Changes to an antibody Fv against an FDX-ACB domain

The target is the FDX-ACB domain of the phenylalanine--tRNA ligase beta subunit from Leptospira biflexa serovar Patoc.

Target sequence (residues named without a prefix): SHFPQGQLDLSLIMNESDPTESFANLVKTLRIPELESVFVQTIFQGESVGEGKKSVTYRFILMSYDKTFTQDRFKELSDRLVETAKSNGYSLR

Starting Fv (heavy chain H: and light chain L:, each numbered sequentially): VH: EVQLVQSGAEVKKPGASVKVSCKASGYILLAYATHWVRQAPGQGLEWIGGIAPYRDTTKYRQKFQGRVTMTADTSTSTVYMELSSLRSEDTAVYYCARSLGTVLTIYGYSALGVWGQGTLVTVSS VL: DVQVTQSPSSLSASVGDRVTITCRSSQSVDPGEPENTFSWYLHKPGKAPQLLIYEVSKRASGVPDRFSGSGSGTDFTLTISSLQPEDFATYYCMQSYNGIFTFGQGTKVEIK

Co-folded model of the target and the binder:
């Protein structure tokens, strides 16, 4: 598929001790119809992120066949993911 | 096909403002950051700033802070850069460029993968 | 305030030559951080810049494998293993750090 919105990355700041898989597993329980998979792409610790913190980038593979990825649908999905992250104590990078 | 098409060349007098548009097609504007880069005659590339439309987060190079405003209109898939208080040193070709990957904030992944054709802005008396 | 120094400012080369361009940054970056990283661009007069390398060493789609990037910390290198006629251009590195992008001054690669 060549639909340009088949992938969404979300970077979250969390404590370095927080399990990275917890958010990915939580998102799977949301049963988002467009979501093919979610996984940890990158984990980073360093001065840019702050002491005791890490940045975790999650990659979401979305179905890419039709106009269900309008601006409005993309916003709806993104809002849902961001709110899920916030309600579980993560912050958006 | 992913494409950025910019508005046409502008001629302005010192002290005026210019607003350059960058129309996106082939992708969801809301999902990507758009950055503005210019090249003055005989000079290198200079980053001006960027916008991530999802939450309208912006970052500007300090020298442009207070003179530049970037906005996005998701209904028309268009990003705008407005530069005010123009001086002759602002004569340049201005490019818009999209982040290579998806980002929801301006702090996300940020190589510049897709570029507009450029807009010449000439500032002369 | 990140500073990026690119060298050389220009070079003359022949088709087939190996070309090396370096950038040094005042701000260290870790290759594993996608938000704070290095990329390389090619720019020809009258055309838009073109992404060559992202995340230090990854080639953008459609970029020939004669282009390679490397580096860590503050020192980063673009190598063209065998220069082709279409490679005569100006090359720029760019560092991203906390949402701010800083280009090097550029390297003009000219035909000898």
């Amino acid at each position: 598929s060549h639909f340009p919105q088949g992938q969404l990355d979300l970077s979250l700041i969390m404590n370095e001790s927080d399990p990275t898989e917890s958010f990915a597993n939580l998102v799977k329980t949301l049963r988002i119809p467009e979501l093919e998979s979610v996984f940890v792409q990158t984990i980073f610790q360093g001065e840019s992120v702050g002491e005791g913190k890490k940045s975790v980038t999650y990659r979401f593979i979305l179905m890419s066949y039709d106009k269900t990825f309008t601006q409005d649908r993309f916003k709806e999905l993104s809002d849902r993911l961001v709110e899920t992250a916030k309600s579980n104590g993560y912050s958006l990078r | 096909e992913v494409q950025l098409v910019q508005s046409g060349a502008e001629v302005k007098k010192p002290g005026a403002s210019v607003k350059v548009s960058c129309k996106a097609s082939g992708y969801i504007l809301l999902a990507y950051a758009t950055h503005w880069v210019r090249q003055a005659p005989g000079q290198g590339l200079e980053w001006i700033g960027g916008i991530a439309p999802y939450r309208d987060t912006t970052k500007y190079r300090q020298k442009f802070q207070g003179r530049v405003t970037m906005t996005a209109d998701t209904s028309t898939s268009t990003v705008y850069m407005e530069l005010s208080s123009l001086r002759s040193e602002d004569t340049a070709v201005y490019y818009c460029a999209r982040s290579l990957g998806t980002v929801l904030t301006i702090y996300g992944y940020s190589a510049l993968g897709v570029w507009g054709q450029g807009t010449l802005v000439t500032v002369s008396s | 305030d990140v500073q990026v120094t690119q060298s050389p400012s220009s070079l003359s080369a022949s088709v087939g030559d190996r070309v090396t361009i370096t950038c040094r940054s005042s701000q260290s970056v870790d290759p594993g951080e996608p938000e704070n990283t290095f990329s390389w661009y090619l720019h020809k007069p009258g055309k838009a810049p073109q992404l060559l390398i992202y995340e230090v060493s990854k080639r953008a789609s459609g970029v020939p494998d004669r282009f390679s990037g490397s580096g860590s910390g503050t020192d980063f290198t673009l190598t063209i293993s065998s220069l082709q006629p279409e490679d005569f251009a100006t090359y720029y590195c760019m560092q991203s750090y906390n949402g701010i992008f800083t280009f090097g001054q550029g390297t003009k690669v000219e035909i000898k």

Every structure and binding outcome here is a computer model's prediction, not an observation.

1. Q: What do H:Leu30→Val and H:Arg55→Leu do to binding? A: They weaken predicted binding. Valine keeps leucine's contacts with Gln71, Phe74 and Lys75 on a target helix, but H:Ile28 loses Phe74 and H:Leu104 loses Ser78. H:Leu55 removes a positive charge near Lys86 and only grazes Leu92. Poorer packing along the helix may outweigh that relief, though neither change is tested alone. The starting design stays.

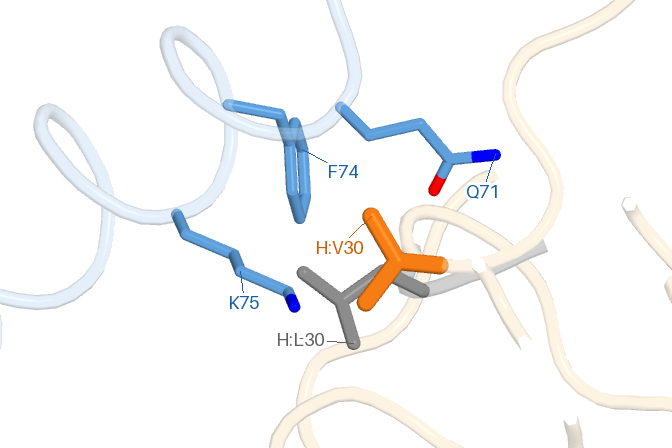
H:Leu30→Val beside Gln71, Phe74 and Lys75, with the old side chain gray, the new one orange and target residues blue. Only one of the repeated predictions is pictured each time, with dashes for its possible hydrogen bonds; a bond that most other predictions lack is treated as absent in the text.

2. Q: After H:Thr102→Met and L:Asn98→Tyr, how well does this Fv bind? A: Better than before, the model predicts. In CDR-H3, threonine hydrogen-bonds to the backbone of Asp9, whereas methionine pairs its own backbone with that of Gln7 and lies against Gly6, Gln7, Leu8, Leu62 and Phe74. L:Tyr98 touches and hydrogen-bonds to Ser48, where asparagine has no lasting partner. Either new attachment could supply the gain, and both changes carry forward.

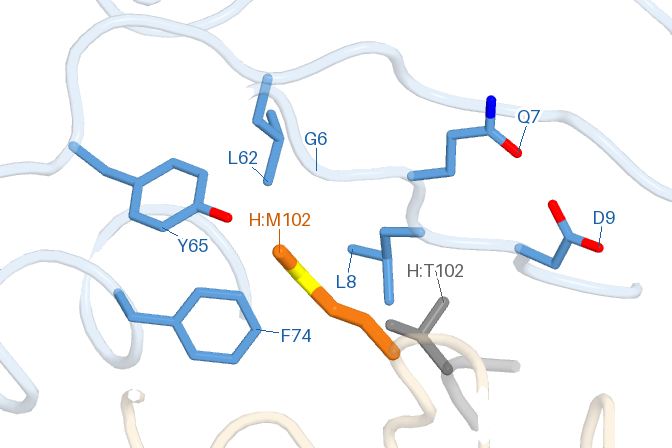
H:Thr102→Met with target residues Gly6 to Asp9, Leu62, Tyr65 and Phe74.

3. Q: Is there any binding benefit from L:Gly32→Val? A: No benefit and no harm are predicted. Glycine's backbone hydrogen bond to Thr42 disappears, and valine finds no stable contact. The Fv shifts, losing backbone bonds to Gln71 while H:Ile28 and H:Tyr32 reach Tyr65, which may compensate. Glycine stays.

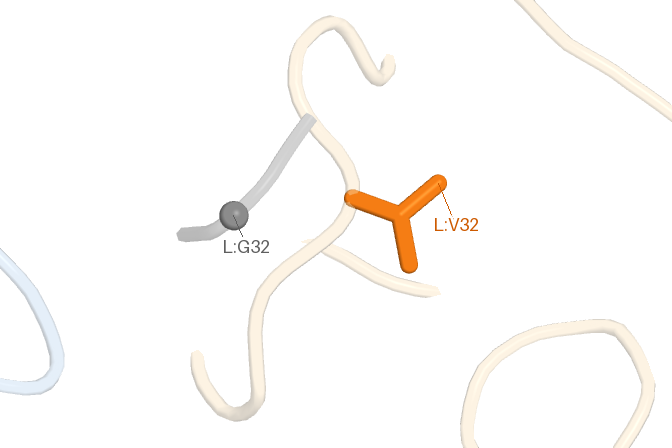
L:Gly32→Val, with the old binder laid onto the new pose and no target residue near enough to draw.

4. Q: Does H:Tyr107→Trp improve binding, or is it a liability? A: It is a predicted liability. The larger ring rests against Arg93, which tyrosine only brushes, but H:Leu30 and H:Thr74 lose their backbone hydrogen bonds to Gln71. Variant 3 loses those bonds without penalty, so the contacts do not fully explain the result. The change is dropped.

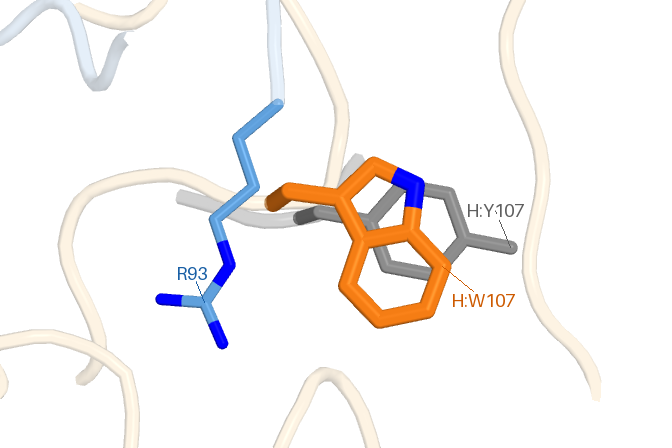
H:Tyr107→Trp beside the target's Arg93.

5. Q: If H:Ala31→Leu were the only difference from the best design so far, would binding remain the same? A: No, it is predicted to fall sharply. Alanine's methyl group sits against Phe74. Leucine reaches Lys75 as well, but the Fv moves, parting H:Ile28 from Phe69 and H:Leu30 from Gln71. The space probably fits only a small side chain, so added bulk pushes the rest of CDR-H1 out of place. Alanine stays.

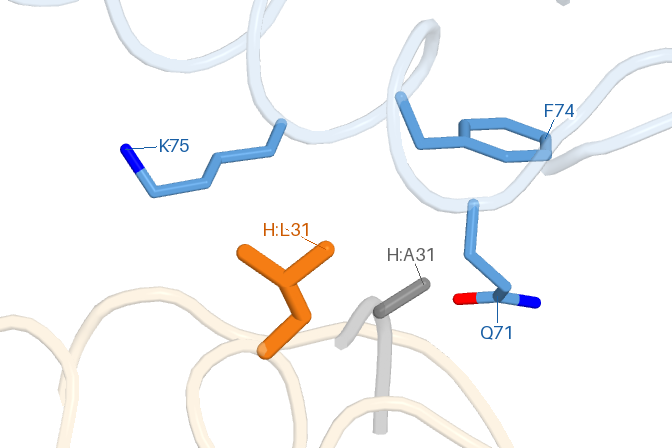
H:Ala31→Leu with the target's Gln71, Phe74 and Lys75.

6. Q: What does H:Leu30→Thr do to binding? A: It weakens binding in the model. Leucine lies across Gln71, Phe74 and Lys75 and bonds to Gln71 through its backbone. The shorter, more polar threonine merely skims Phe74, and the pose shifts. Together with variant 1, this suggests that a short, beta-branched side chain covers this helix less well. Leucine is kept.

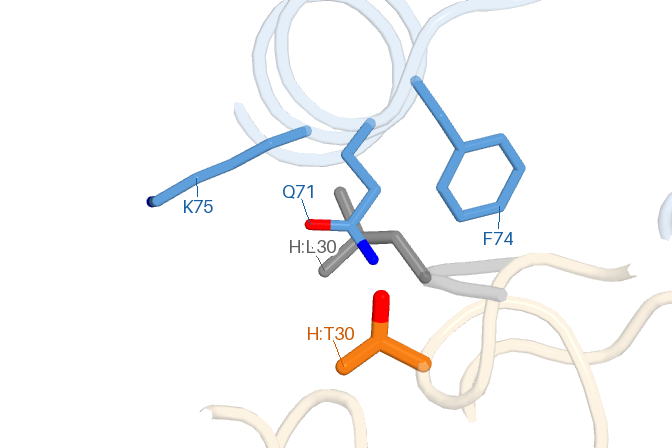
H:Leu30→Thr with the target's Gln71, Phe74 and Lys75.

7. Q: After L:Glu35→Asp, how well does this Fv bind? A: Slightly better than before, by prediction. The negative charge remains on a shorter side chain, and either acid makes only glancing contact with Arg93. Elsewhere, H:Met102 gains a backbone-to-backbone hydrogen bond with Asp9, while H:Tyr54 loses its packing against Asp79. The added strand pairing may help, but nothing at the changed position explains the small gain. L:Asp35 carries forward.

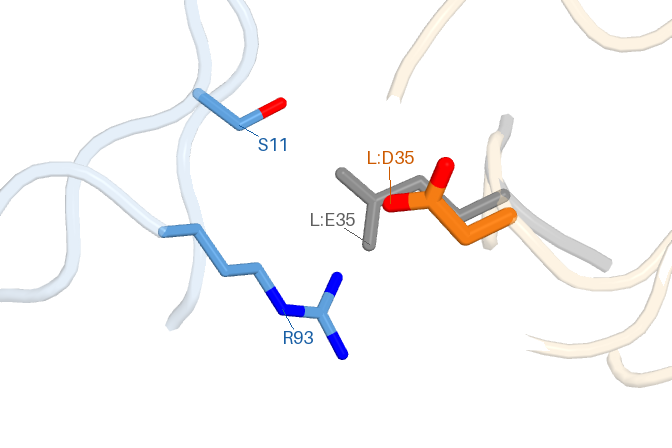
L:Glu35→Asp with the target's Ser11 and Arg93.

8. Q: Is there any binding benefit from H:Met102→Asn, H:Gly108→Tyr and L:Glu33→Asp? A: The model finds neither benefit nor harm. Asparagine covers less of the target strand than methionine but still hydrogen-bonds to the backbone of Gln7 and Asp9. H:Tyr108 touches and bonds to Ser11 and Thr57, where glycine has no regular partner. L:Asp33 preserves glutamate's contacts with Phe44, Ser48 and Arg93. Gains and losses may cancel, and the variant is set aside.

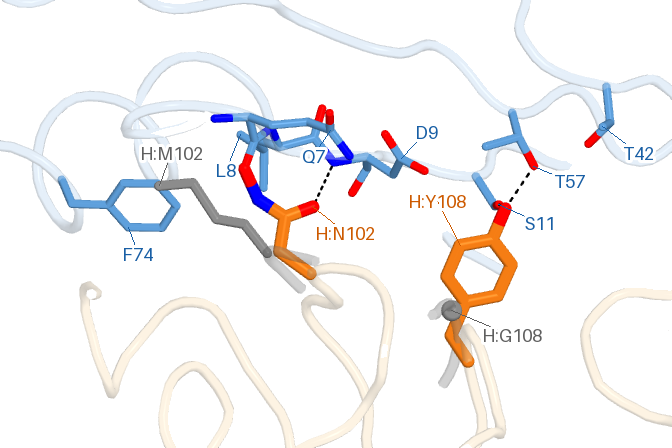
H:Met102→Asn and H:Gly108→Tyr with target residues including Gln7, Leu8, Asp9, Ser11 and Thr57.

9. Q: Does H:Val103→Ile improve binding, or is it a liability? A: Neither; it is predicted to be neutral. Valine hardly reaches Leu8, while the longer isoleucine settles against Asp9. Other residues gain packing against Phe74 and Leu92, but the hydrogen bonds from H:Leu30 to Gln71 and from H:Tyr109 to Arg59 disappear. This looks like an even trade, and valine stays.

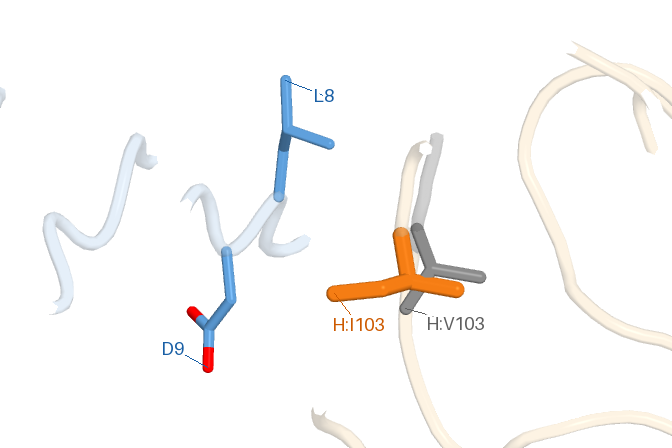
H:Val103→Ile beside the target's Leu8 and Asp9.

10. Q: If H:Met102→Gly, H:Tyr109→Phe and L:Glu33→Asp were the only differences from the best design so far, would binding remain the same? A: No, it is predicted to increase. Glycine gives up methionine's packing yet keeps the backbone pairing with Gln7 and Asp9, suggesting that the main chain matters most here. H:Phe109 loses tyrosine's hydrogen bonds to Gln7 and Arg59 but still lies against both and against Asp9. L:Asp33 retains Phe44, Ser48 and the salt bridge to Arg93. Glycine's flexibility might ease the pairing, although no new contact explains the gain and no change can be credited alone. All three carry forward.

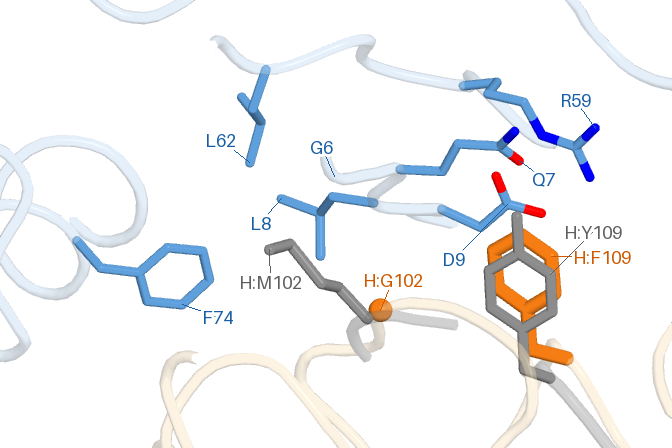
H:Met102→Gly and H:Tyr109→Phe with target residues Gly6 to Asp9, Arg59, Leu62 and Phe74.

11. Q: What do H:Arg55→Asp and H:Tyr107→Ala do to binding? A: Nothing notable; predicted binding holds steady. The like-charge pairing of H:Arg55 with Lys86 goes, as does tyrosine's faint contact with Arg93, and neither replacement engages the target consistently. Both original side chains seem to contribute little, unless their effects offset each other. Neither change is kept.

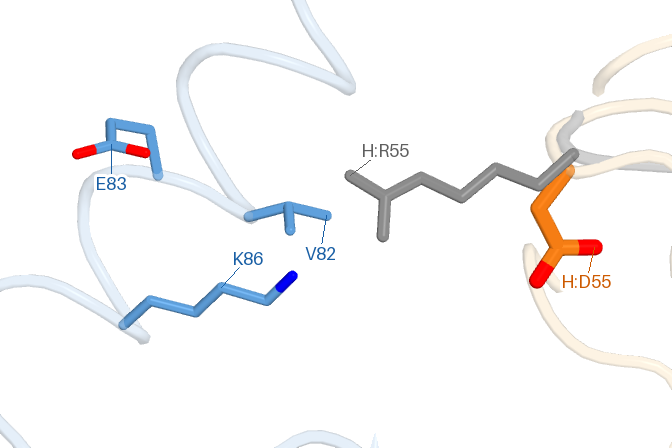
H:Arg55→Asp with the target's Val82, Glu83 and Lys86.

12. Q: After H:Gly102→Asn, L:Asp35→Glu and L:Tyr98→Asn, how well does this Fv bind? A: It is expected to bind less well than before. H:Asn102 touches and hydrogen-bonds to Gln7, but glycine's backbone pairing with Gln7 and Asp9 is lost. L:Asn98 gives up tyrosine's hold on Ser48, while L:Glu35 forms a salt bridge to Arg93, as aspartate does in the best design so far. The lost pairing and Ser48 contact are plausible causes, though their shares cannot be separated. The variant is dropped.

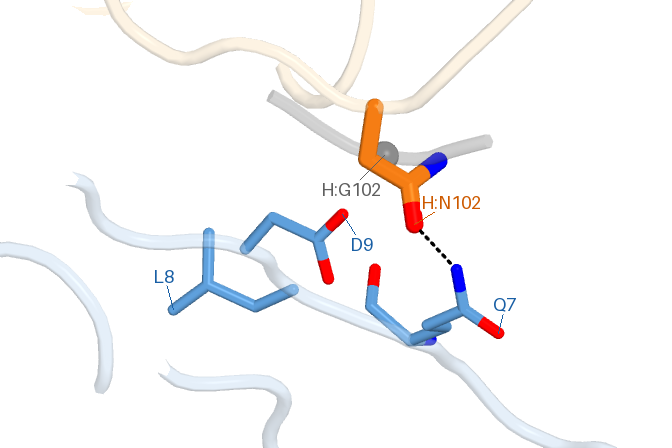
H:Gly102→Asn beside the target's Gln7, Leu8 and Asp9.

13. Q: Is there any binding benefit from H:Tyr54→Asp, H:Gly102→His and L:Asp30→Leu? A: None; together they are a predicted liability. Tyrosine spans Lys75, Ser78 and Val82 and hydrogen-bonds to Asp79. H:Asp54 bonds to Lys75 and Ser78 but loses that packing and brings a negative charge near Asp79. Histidine contacts Gln7 and Asp9 without glycine's backbone pairing, and H:Phe109 loses its packing against both. L:Leu30 meets Phe44 as aspartate does, so the heavy-chain changes are the likelier causes. None is kept.

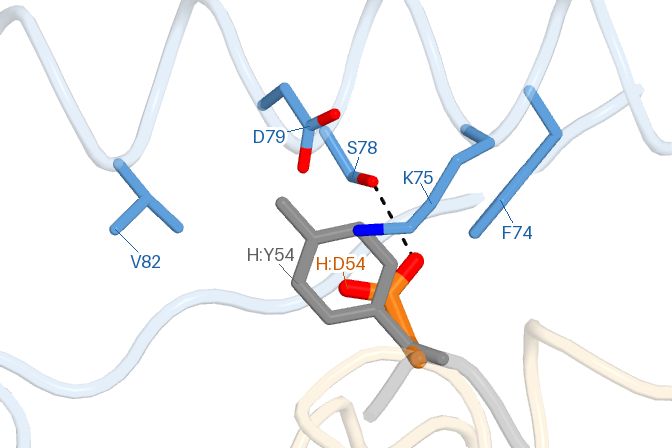
H:Tyr54→Asp with the target's Phe74, Lys75, Ser78, Asp79 and Val82.

14. Q: Does L:Asp33→Trp improve binding, or is it a liability? A: In the model, it is a liability. Aspartate touches Phe44, hydrogen-bonds to Ser48 and forms a salt bridge with Arg93. The bulky, uncharged tryptophan lies against Thr42 and Ile43 instead, and the Fv shifts, shedding contacts with Gln71, Phe74 and Lys75. The new packing apparently cannot replace a well-placed acid. Aspartate stays.

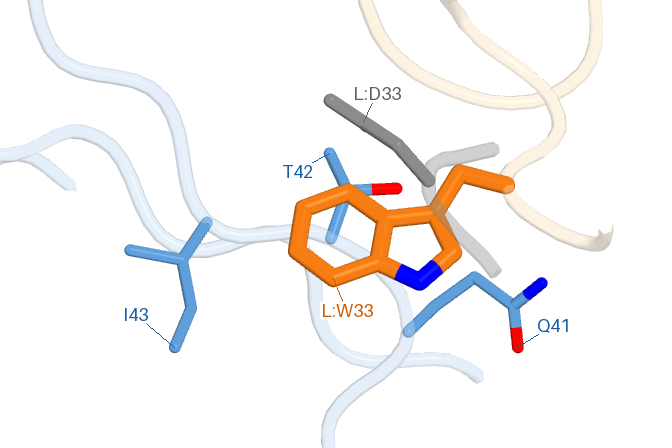
L:Asp33→Trp with the target's Gln41, Thr42 and Ile43, the old binder laid onto the new pose.

The best design overall is variant 10, predicted to bind far better than the start. It carries H:Thr102→Gly, H:Tyr109→Phe, L:Glu33→Asp, L:Glu35→Asp and L:Asn98→Tyr.

Final sequence: VH: EVQLVQSGAEVKKPGASVKVSCKASGYILLAYATHWVRQAPGQGLEWIGGIAPYRDTTKYRQKFQGRVTMTADTSTSTVYMELSSLRSEDTAVYYCARSLGGVLTIYGFSALGVWGQGTLVTVSS VL: DVQVTQSPSSLSASVGDRVTITCRSSQSVDPGDPDNTFSWYLHKPGKAPQLLIYEVSKRASGVPDRFSGSGSGTDFTLTISSLQPEDFATYYCMQSYYGIFTFGQGTKVEIK

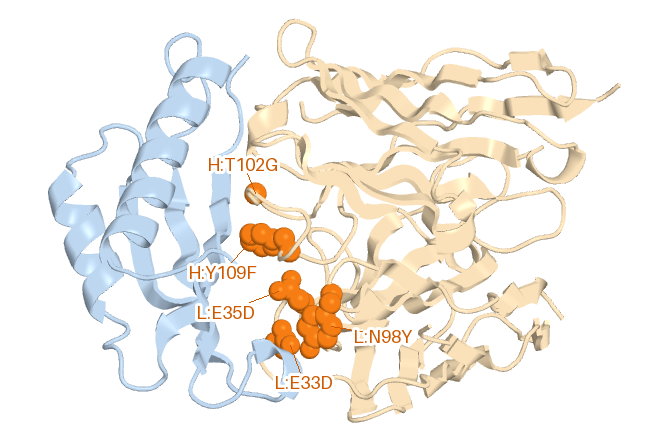
The whole final complex, with the target pale blue, the binder pale orange and side chains that differ from the start as orange spheres.

What does this target want from a binder? Along the helix from Gln71 to Val82, the predictions favor nonpolar side chains of the right size: leucine at H:30 and a small alanine at H:31, alongside H:Ile28. They also appear to favor a ring that can hydrogen-bond at H:54, though that position changes only in combination. At the target strand, they favor hydrogen bonds to the backbone of Gln7 and Asp9, which H:Gly102 supplies without a side chain while H:Leu104 and H:Phe109 pack nearby. On the light chain, they favor short acids at L:33 and L:35 facing Arg93, and designs with L:Tyr98 reaching Ser48.

The predictions argue most strongly against bulk at H:31. They also disfavor short, beta-branched residues at H:30, tryptophan at H:107 or L:33, and probably an acid at H:54. A side chain that gains contacts of its own can still lower predicted binding, so each change is best judged by what happens across the whole interface.